# Side-chain changes in a nanobody against a DUF5615 domain protein

The nanobody covered a surface of helices, strands and a connecting loop on its target, a DUF5615 domain-containing protein from the Parcubacteria group. All structures were computed, and every outcome was a prediction drawn from a modeled interface rather than a measurement.

Target sequence: MIAIIDEDLPRKLGGSLKKLGWGIKDVRDFGLGGKPDKEIISFAKECKAVLFSSDKDFANISKYPPKDYYGIVILDFPNEVSTDFIMEETERDLVKISPEDFKGNLIIIEPGKIRIRK

Starting nanobody: QVQLVESGGGLVQAGGSLRLSCAASGRTFSINLMAWFRQAPGKEREFVAAVLWSGLIIYADSVKGRFTISRDNAKNTVFLQMNSLKPEDTAVYYCAADTPDEPNGPGGLFQYWGQGTQVTVSS

In silico complex, binder last:
């Protein structure tokens, strides 16, 4: 599984996902930081990779129909939670998701809750 | 496994041009992304350009308009044409490749890396 890490997420999240066996591509390492959302999700599609972001615009199913992509994961956490909490919750929740549940789906990870839109 | 070999580096005067090549060998049929990175002394390795098997091309802002990445579809070779070279382009240039089916590059952005080729641009 390859993860594209959007720039609004902590770089350290990549390290956590590597422990779970993910290959990591952080958009900041490809000169894509600050680029429009369309360019970011197109990069993820071209890499056949799951997009990880906190930008809820990617959760707009009319704009980004999940079936056209290899998985969209939105980390929807309150601003006051720590980076460590976000990483711990995300790591714990990802082990609960079957690999086949990413492709073509929108997954929203919240504190204590996972939602999958098929 | 994939092996990458860079060539074409050297010494050139500012304003000059060089063309780098990276030949991939081994299990090359699964390569979906090839890229160039560079590292100057005392600096972190930085992205230069990438090409996907689909033809999508990405450039770092610092080289856009001066560098052109291309590939030879038949030979799994990627090229970097570097024009209008500046002293700040001096670095070791590395070729990198990914396969989505084998993400076993410990600690790195890419699974496979070449040994690097030195580019030196004199003022």

Residues are numbered sequentially along each chain, not by an antibody scheme. The covered surface mixed nonpolar target residues, including Ile2, Phe30, Leu32 and Phe43, with charged ones such as Lys25, Asp29, Lys35 and Glu46. Each variant changed one binder residue and was compared with its parent, the best design at that point.

## 1. Phe110 to Met

Changing Phe110 to Met in CDR3 yielded a far tighter predicted binder. The starting design could not be placed reliably on the target, whereas this variant settled with Met110 against target Phe30. The flexible methionine may have fitted beside that ring more easily than a rigid phenylalanine. This variant became the parent.

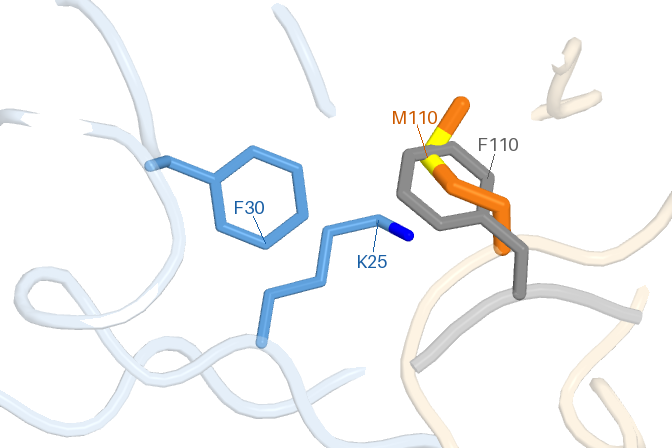
Phe110 to Met near target Lys25 and Phe30, with the old side chain gray, the new one orange and target residues blue. Only one of the repeated predictions is pictured each time, with dashes for its possible hydrogen bonds; a bond that most other predictions lack is treated as absent in the text.

## 2. Asp98 to Asn

For Asp98 to Asn in CDR3, binding was expected to fall sharply. Asp98 had formed a salt bridge with target Lys25, and the variant had no dependable placement. Asparagine is similar in size but neutral, which suggested that the negative charge mattered.

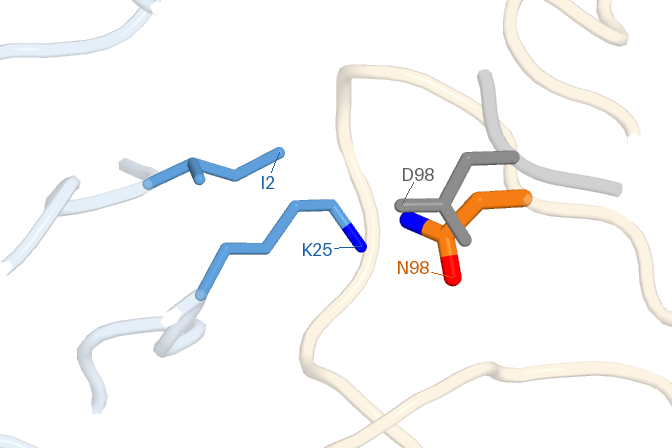
Asp98 to Asn, with target Ile2 and Lys25.

## 3. Leu52 to Tyr

Introducing the Leu52 to Tyr change into CDR2 greatly lowered predicted affinity. Leucine had rested against target Glu46, and tyrosine reached Phe43 as well. These contacts did not explain the loss, although the polar hydroxyl may have been poorly accommodated.

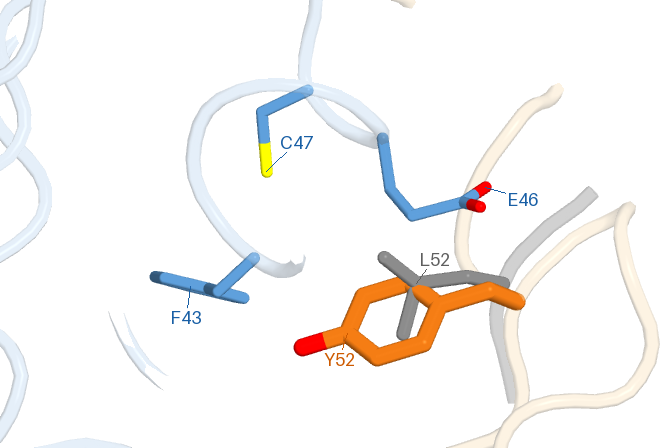
Leu52 to Tyr, with target Phe43, Glu46 and Cys47.

## 4. Leu109 to Thr

The Leu109 to Thr variant in CDR3 roughly matched the parent's predicted affinity. Threonine retained the backbone hydrogen bond to target Lys25 and the packing against target Phe30. Its contact with target Asp29 disappeared, as did that between binder Phe37 and Phe30, apparently at little cost.

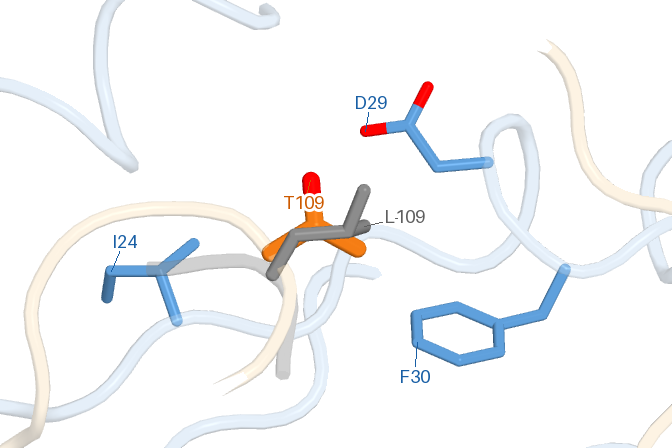
Leu109 to Thr, with target Ile24, Asp29 and Phe30.

## 5. Leu109 to Arg

The Leu109 to Arg change hurt predicted binding. Arginine kept the backbone hydrogen bond to target Lys25 and the contact with Asp29, but lost Phe30. Since threonine had given up Asp29 without penalty, the target's aromatic ring seemed the more valuable partner.

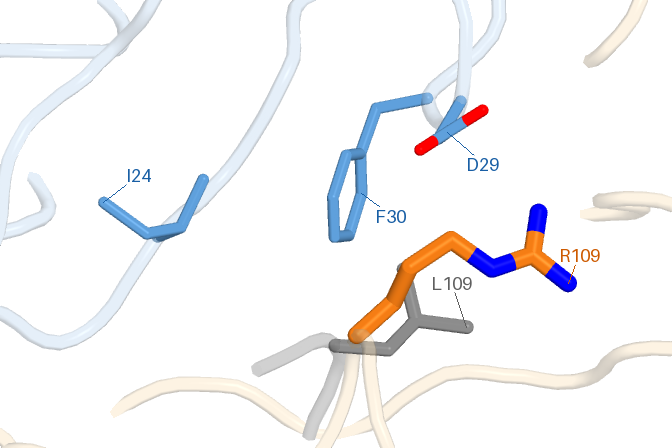
Leu109 to Arg, with target Ile24, Asp29 and Phe30.

## 6. Glu102 to Asp

The computed consequence of Glu102 to Asp in CDR3 was essentially preserved binding. Glutamate had only grazed target Ile2, and the shorter aspartate made no lasting contact, so there was probably little to lose.

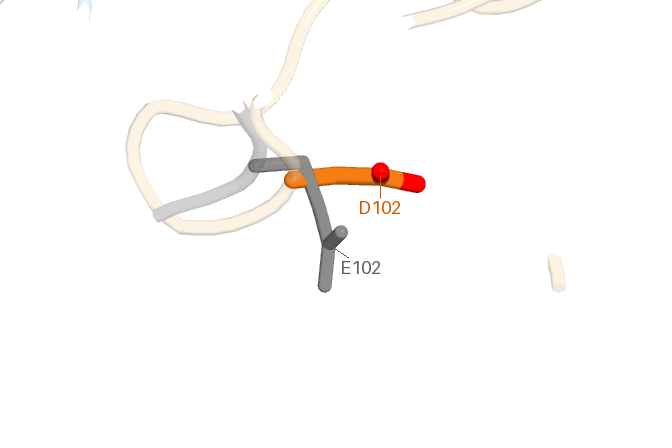
Glu102 to Asp, with no target residue near enough to draw.

## 7. Pro100 to His

Changing Pro100 to His in CDR3 yielded a binder predicted to be about equivalent to the parent. Both rings lay against target Lys48. Binder Phe37 again lost contact with target Phe30, further suggesting that this pairing was dispensable.

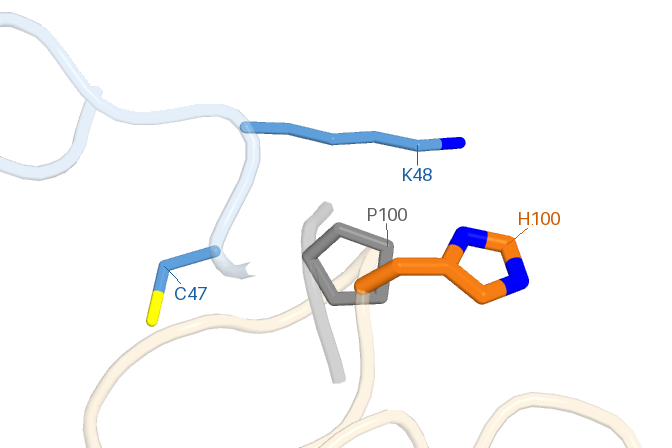
Pro100 to His, with target Cys47 and Lys48.

## 8. Leu33 to Asp

For Leu33 to Asp in CDR1, the model expected binding to fall steeply. Leucine had only brushed target Lys25, Phe30 and Cys47, yet the variant could not be positioned with confidence. Such light contacts did not account for the effect, but partly burying a carboxylate may have been costly.

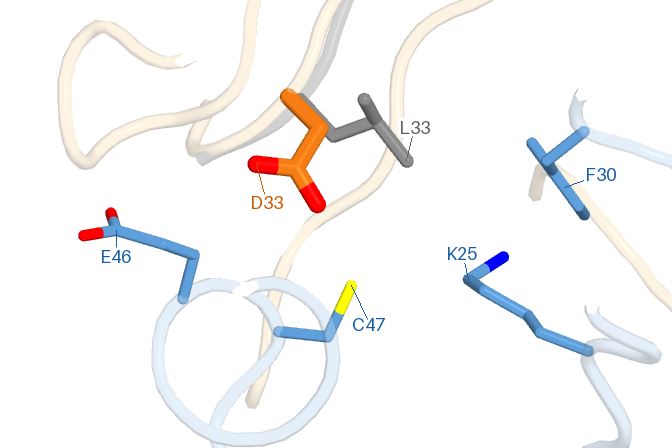
Leu33 to Asp laid onto the parent's pose, with target Lys25, Phe30, Glu46 and Cys47.

## 9. Asp98 to Trp

Introducing the Asp98 to Trp change lowered predicted affinity severely. The carboxylate that paired with target Lys25 was gone, and no reliable complex emerged. Bulk may have contributed, although the asparagine variant suggested that losing the charge was enough.

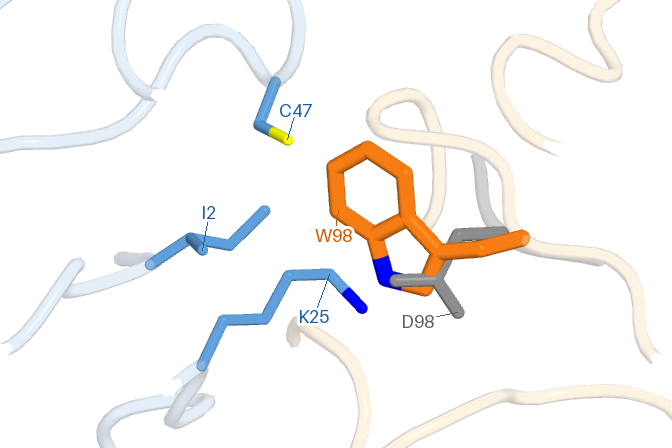
Asp98 to Trp, with target Ile2, Lys25 and Cys47.

## 10. Gly105 to Tyr

The Gly105 to Tyr variant in CDR3 showed a predicted affinity gain. Glycine had made no persistent contact, whereas tyrosine lay against Ile2 and Gly23 in the target's strands. Its broad ring probably covered nonpolar surface that had been left open. This variant became the parent.

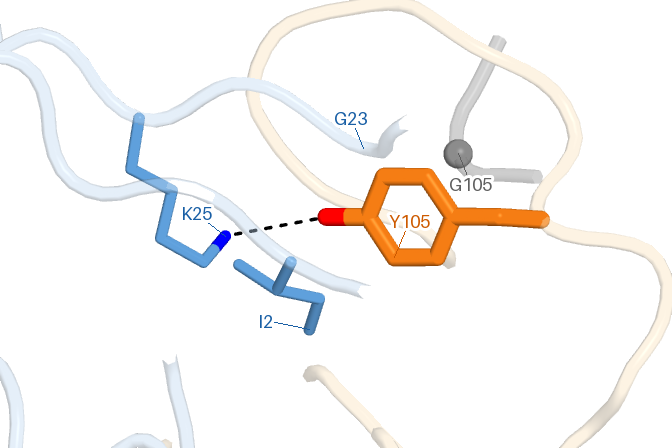
Gly105 to Tyr, with target Ile2, Gly23 and Lys25.

## 11. Asp98 to Glu

The Asp98 to Glu change hurt modeled binding. Glutamate preserved the salt bridge with target Lys25 and also packed against it, so the contacts offered no clear cause. The loss was smaller than with the neutral replacements, suggesting that the charge helped but the longer side chain fitted less well.

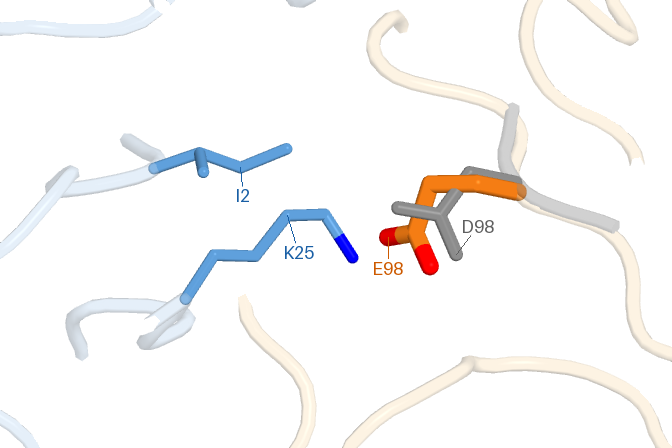
Asp98 to Glu, with target Ile2 and Lys25.

## 12. Tyr105 to Glu

The predicted consequence of Tyr105 to Glu was weakened binding. Packing against target Ile2 and Gly23 vanished, and glutamate found no stable partner. This patch appeared to suit a ring better than a charge, despite the nearby target Lys25.

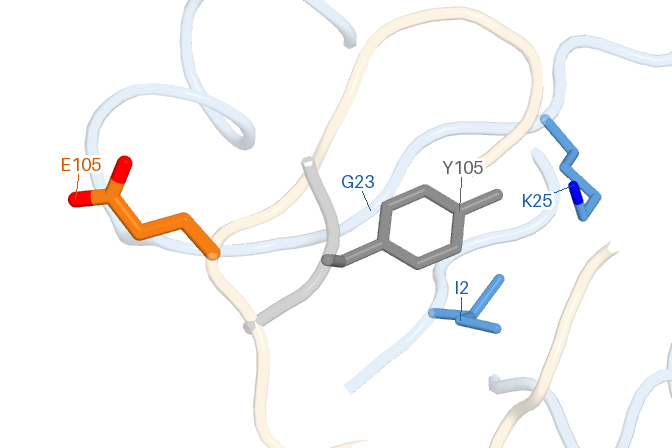
Tyr105 to Glu, with target Ile2, Gly23 and Lys25.

## 13. Gly108 to Pro

Changing Gly108 to Pro in CDR3 yielded about the same predicted binding as the parent. Glycine had skimmed target Lys18 and Ile24, and proline made no consistent contact. The loop apparently tolerated a stiffer backbone here.

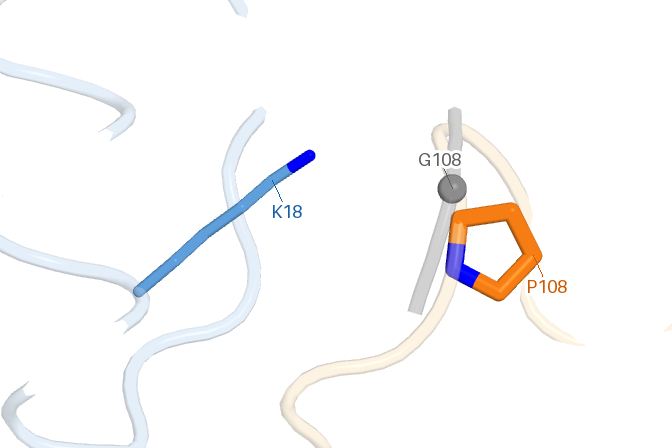
Gly108 to Pro, with target Lys18.

## 14. Leu56 to Tyr

For Leu56 to Tyr in CDR2, binding was expected to rise. Leucine had scarcely reached target Glu46, while tyrosine packed against both Ser42 and Glu46. These residues lie one helical turn apart, a distance the larger side chain probably spanned more fully. This variant became the parent.

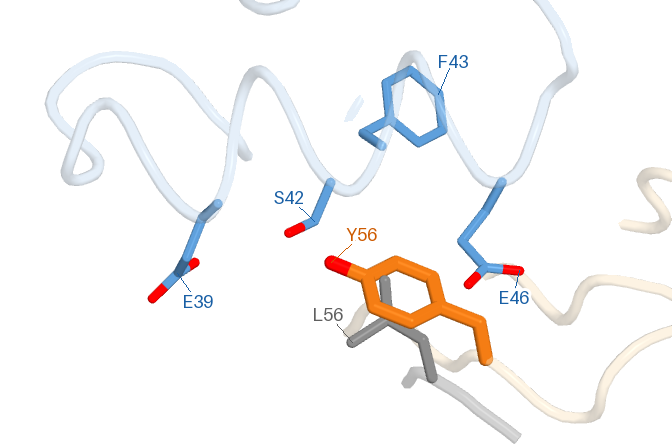
Leu56 to Tyr, with target Glu39, Ser42, Phe43 and Glu46.

## 15. Asp98 to Tyr

Introducing the Asp98 to Tyr change greatly reduced predicted affinity. In place of the salt bridge, tyrosine packed against target Lys25 and Cys47 and hydrogen-bonded to the Cys47 backbone.

Other contacts shifted too. Binder Tyr56 exchanged its packing against target Ser42 and Glu46 for a hydrogen bond to Glu39, binder Pro100 gained contact with target Lys48, and binder Leu33 lost its packing against Lys25. The new contacts apparently could not make up for the missing charge pair and disturbed packing.

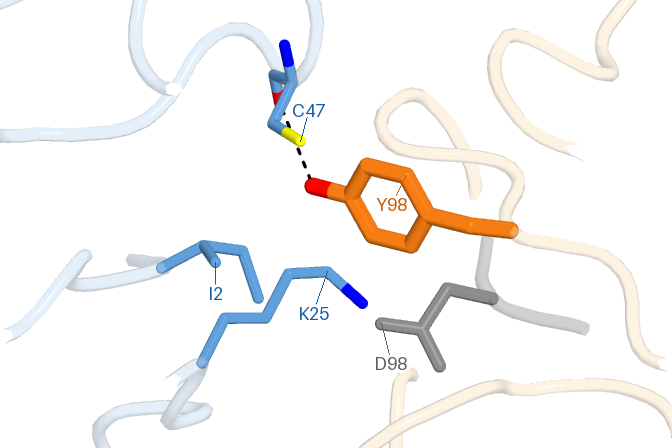
Asp98 to Tyr, with target Ile2, Lys25 and Cys47.

## 16. Leu52 to Phe

The Leu52 to Phe variant gave a gain in predicted affinity. In this parent, leucine contacted target Glu46 and Cys47. Phenylalanine kept both and added Phe43, although binder Leu33 no longer packed against target Lys25.

Tyrosine had also reached Phe43 but fared far worse, which pointed to its hydroxyl as the liability. That inference remained tentative because the two variants had different parents. This variant became the parent.

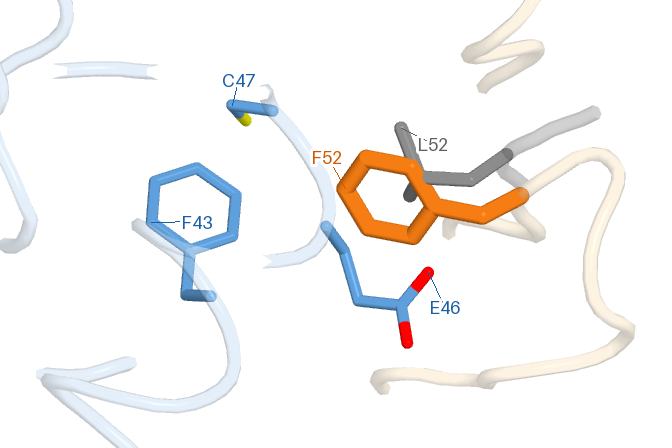
Leu52 to Phe, with target Phe43, Glu46 and Cys47.

## 17. Gly108 to Ser

The Gly108 to Ser change was roughly neutral for predicted binding. Like glycine, serine made only glancing contact with target Lys18 and Ile24, consistent with a peripheral position. Binder Tyr105 lost its packing against target Gly23 without an evident penalty, and the parent was retained.

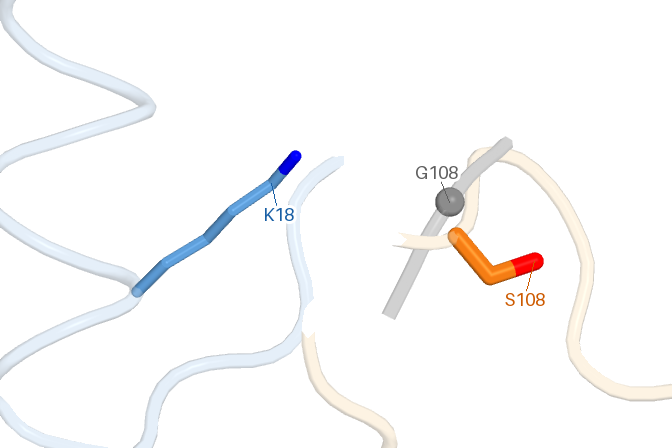
Gly108 to Ser, with target Lys18.

## The resulting design and the target's preferences

The best design combined Phe110 to Met, Gly105 to Tyr, Leu56 to Tyr and Leu52 to Phe. It had a confidently modeled interface and was predicted to bind far better than the starting nanobody.

Final sequence: QVQLVESGGGLVQAGGSLRLSCAASGRTFSINLMAWFRQAPGKEREFVAAVFWSGYIIYADSVKGRFTISRDNAKNTVFLQMNSLKPEDTAVYYCAADTPDEPNYPGGLMQYWGQGTQVTVSS

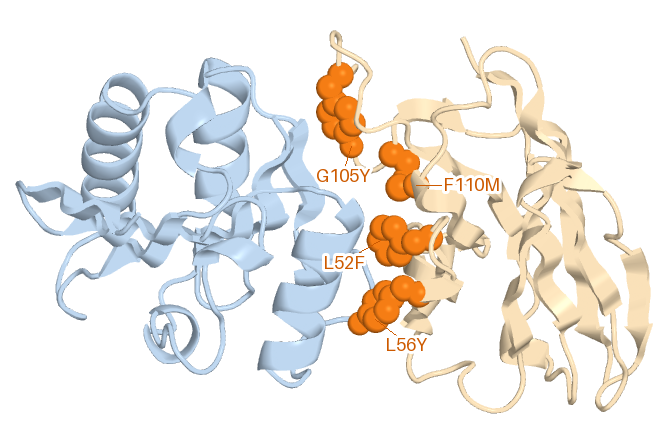
The final complex, with the target pale blue, the binder pale orange and side chains that differ from the start as orange spheres.

The predictions favored a precise charge pair surrounded by nonpolar packing. Binder position 98 did best as aspartate, paired with target Lys25. Target Phe30 was covered by binder Met110, Leu109 and framework Phe47, while Leu109 also made a backbone hydrogen bond to Lys25. Aromatic binder residues were favored on either side, with Tyr105 against the target's strands and Phe52 and Tyr56 along the helix bearing Phe43 and Glu46.

Several other contacts were present but untested. Binder Asn32 and Ser54 hydrogen-bonded to target Glu46, the former to its backbone, and binder Ile58 lay against target Leu32 and Phe43. Binder Asp61 formed a salt bridge with target Lys35, which also sat near the like charge of binder Lys64.

The predictions argued against replacing binder Asp98, even with glutamate, and against aspartate at 33, tyrosine at 52, glutamate at 105 or arginine at 109. The changes tried at 100, 102 and 108 made little difference. Overall, they favored well-fitted nonpolar or aromatic side chains that extended the packing while leaving the salt bridge to target Lys25 intact.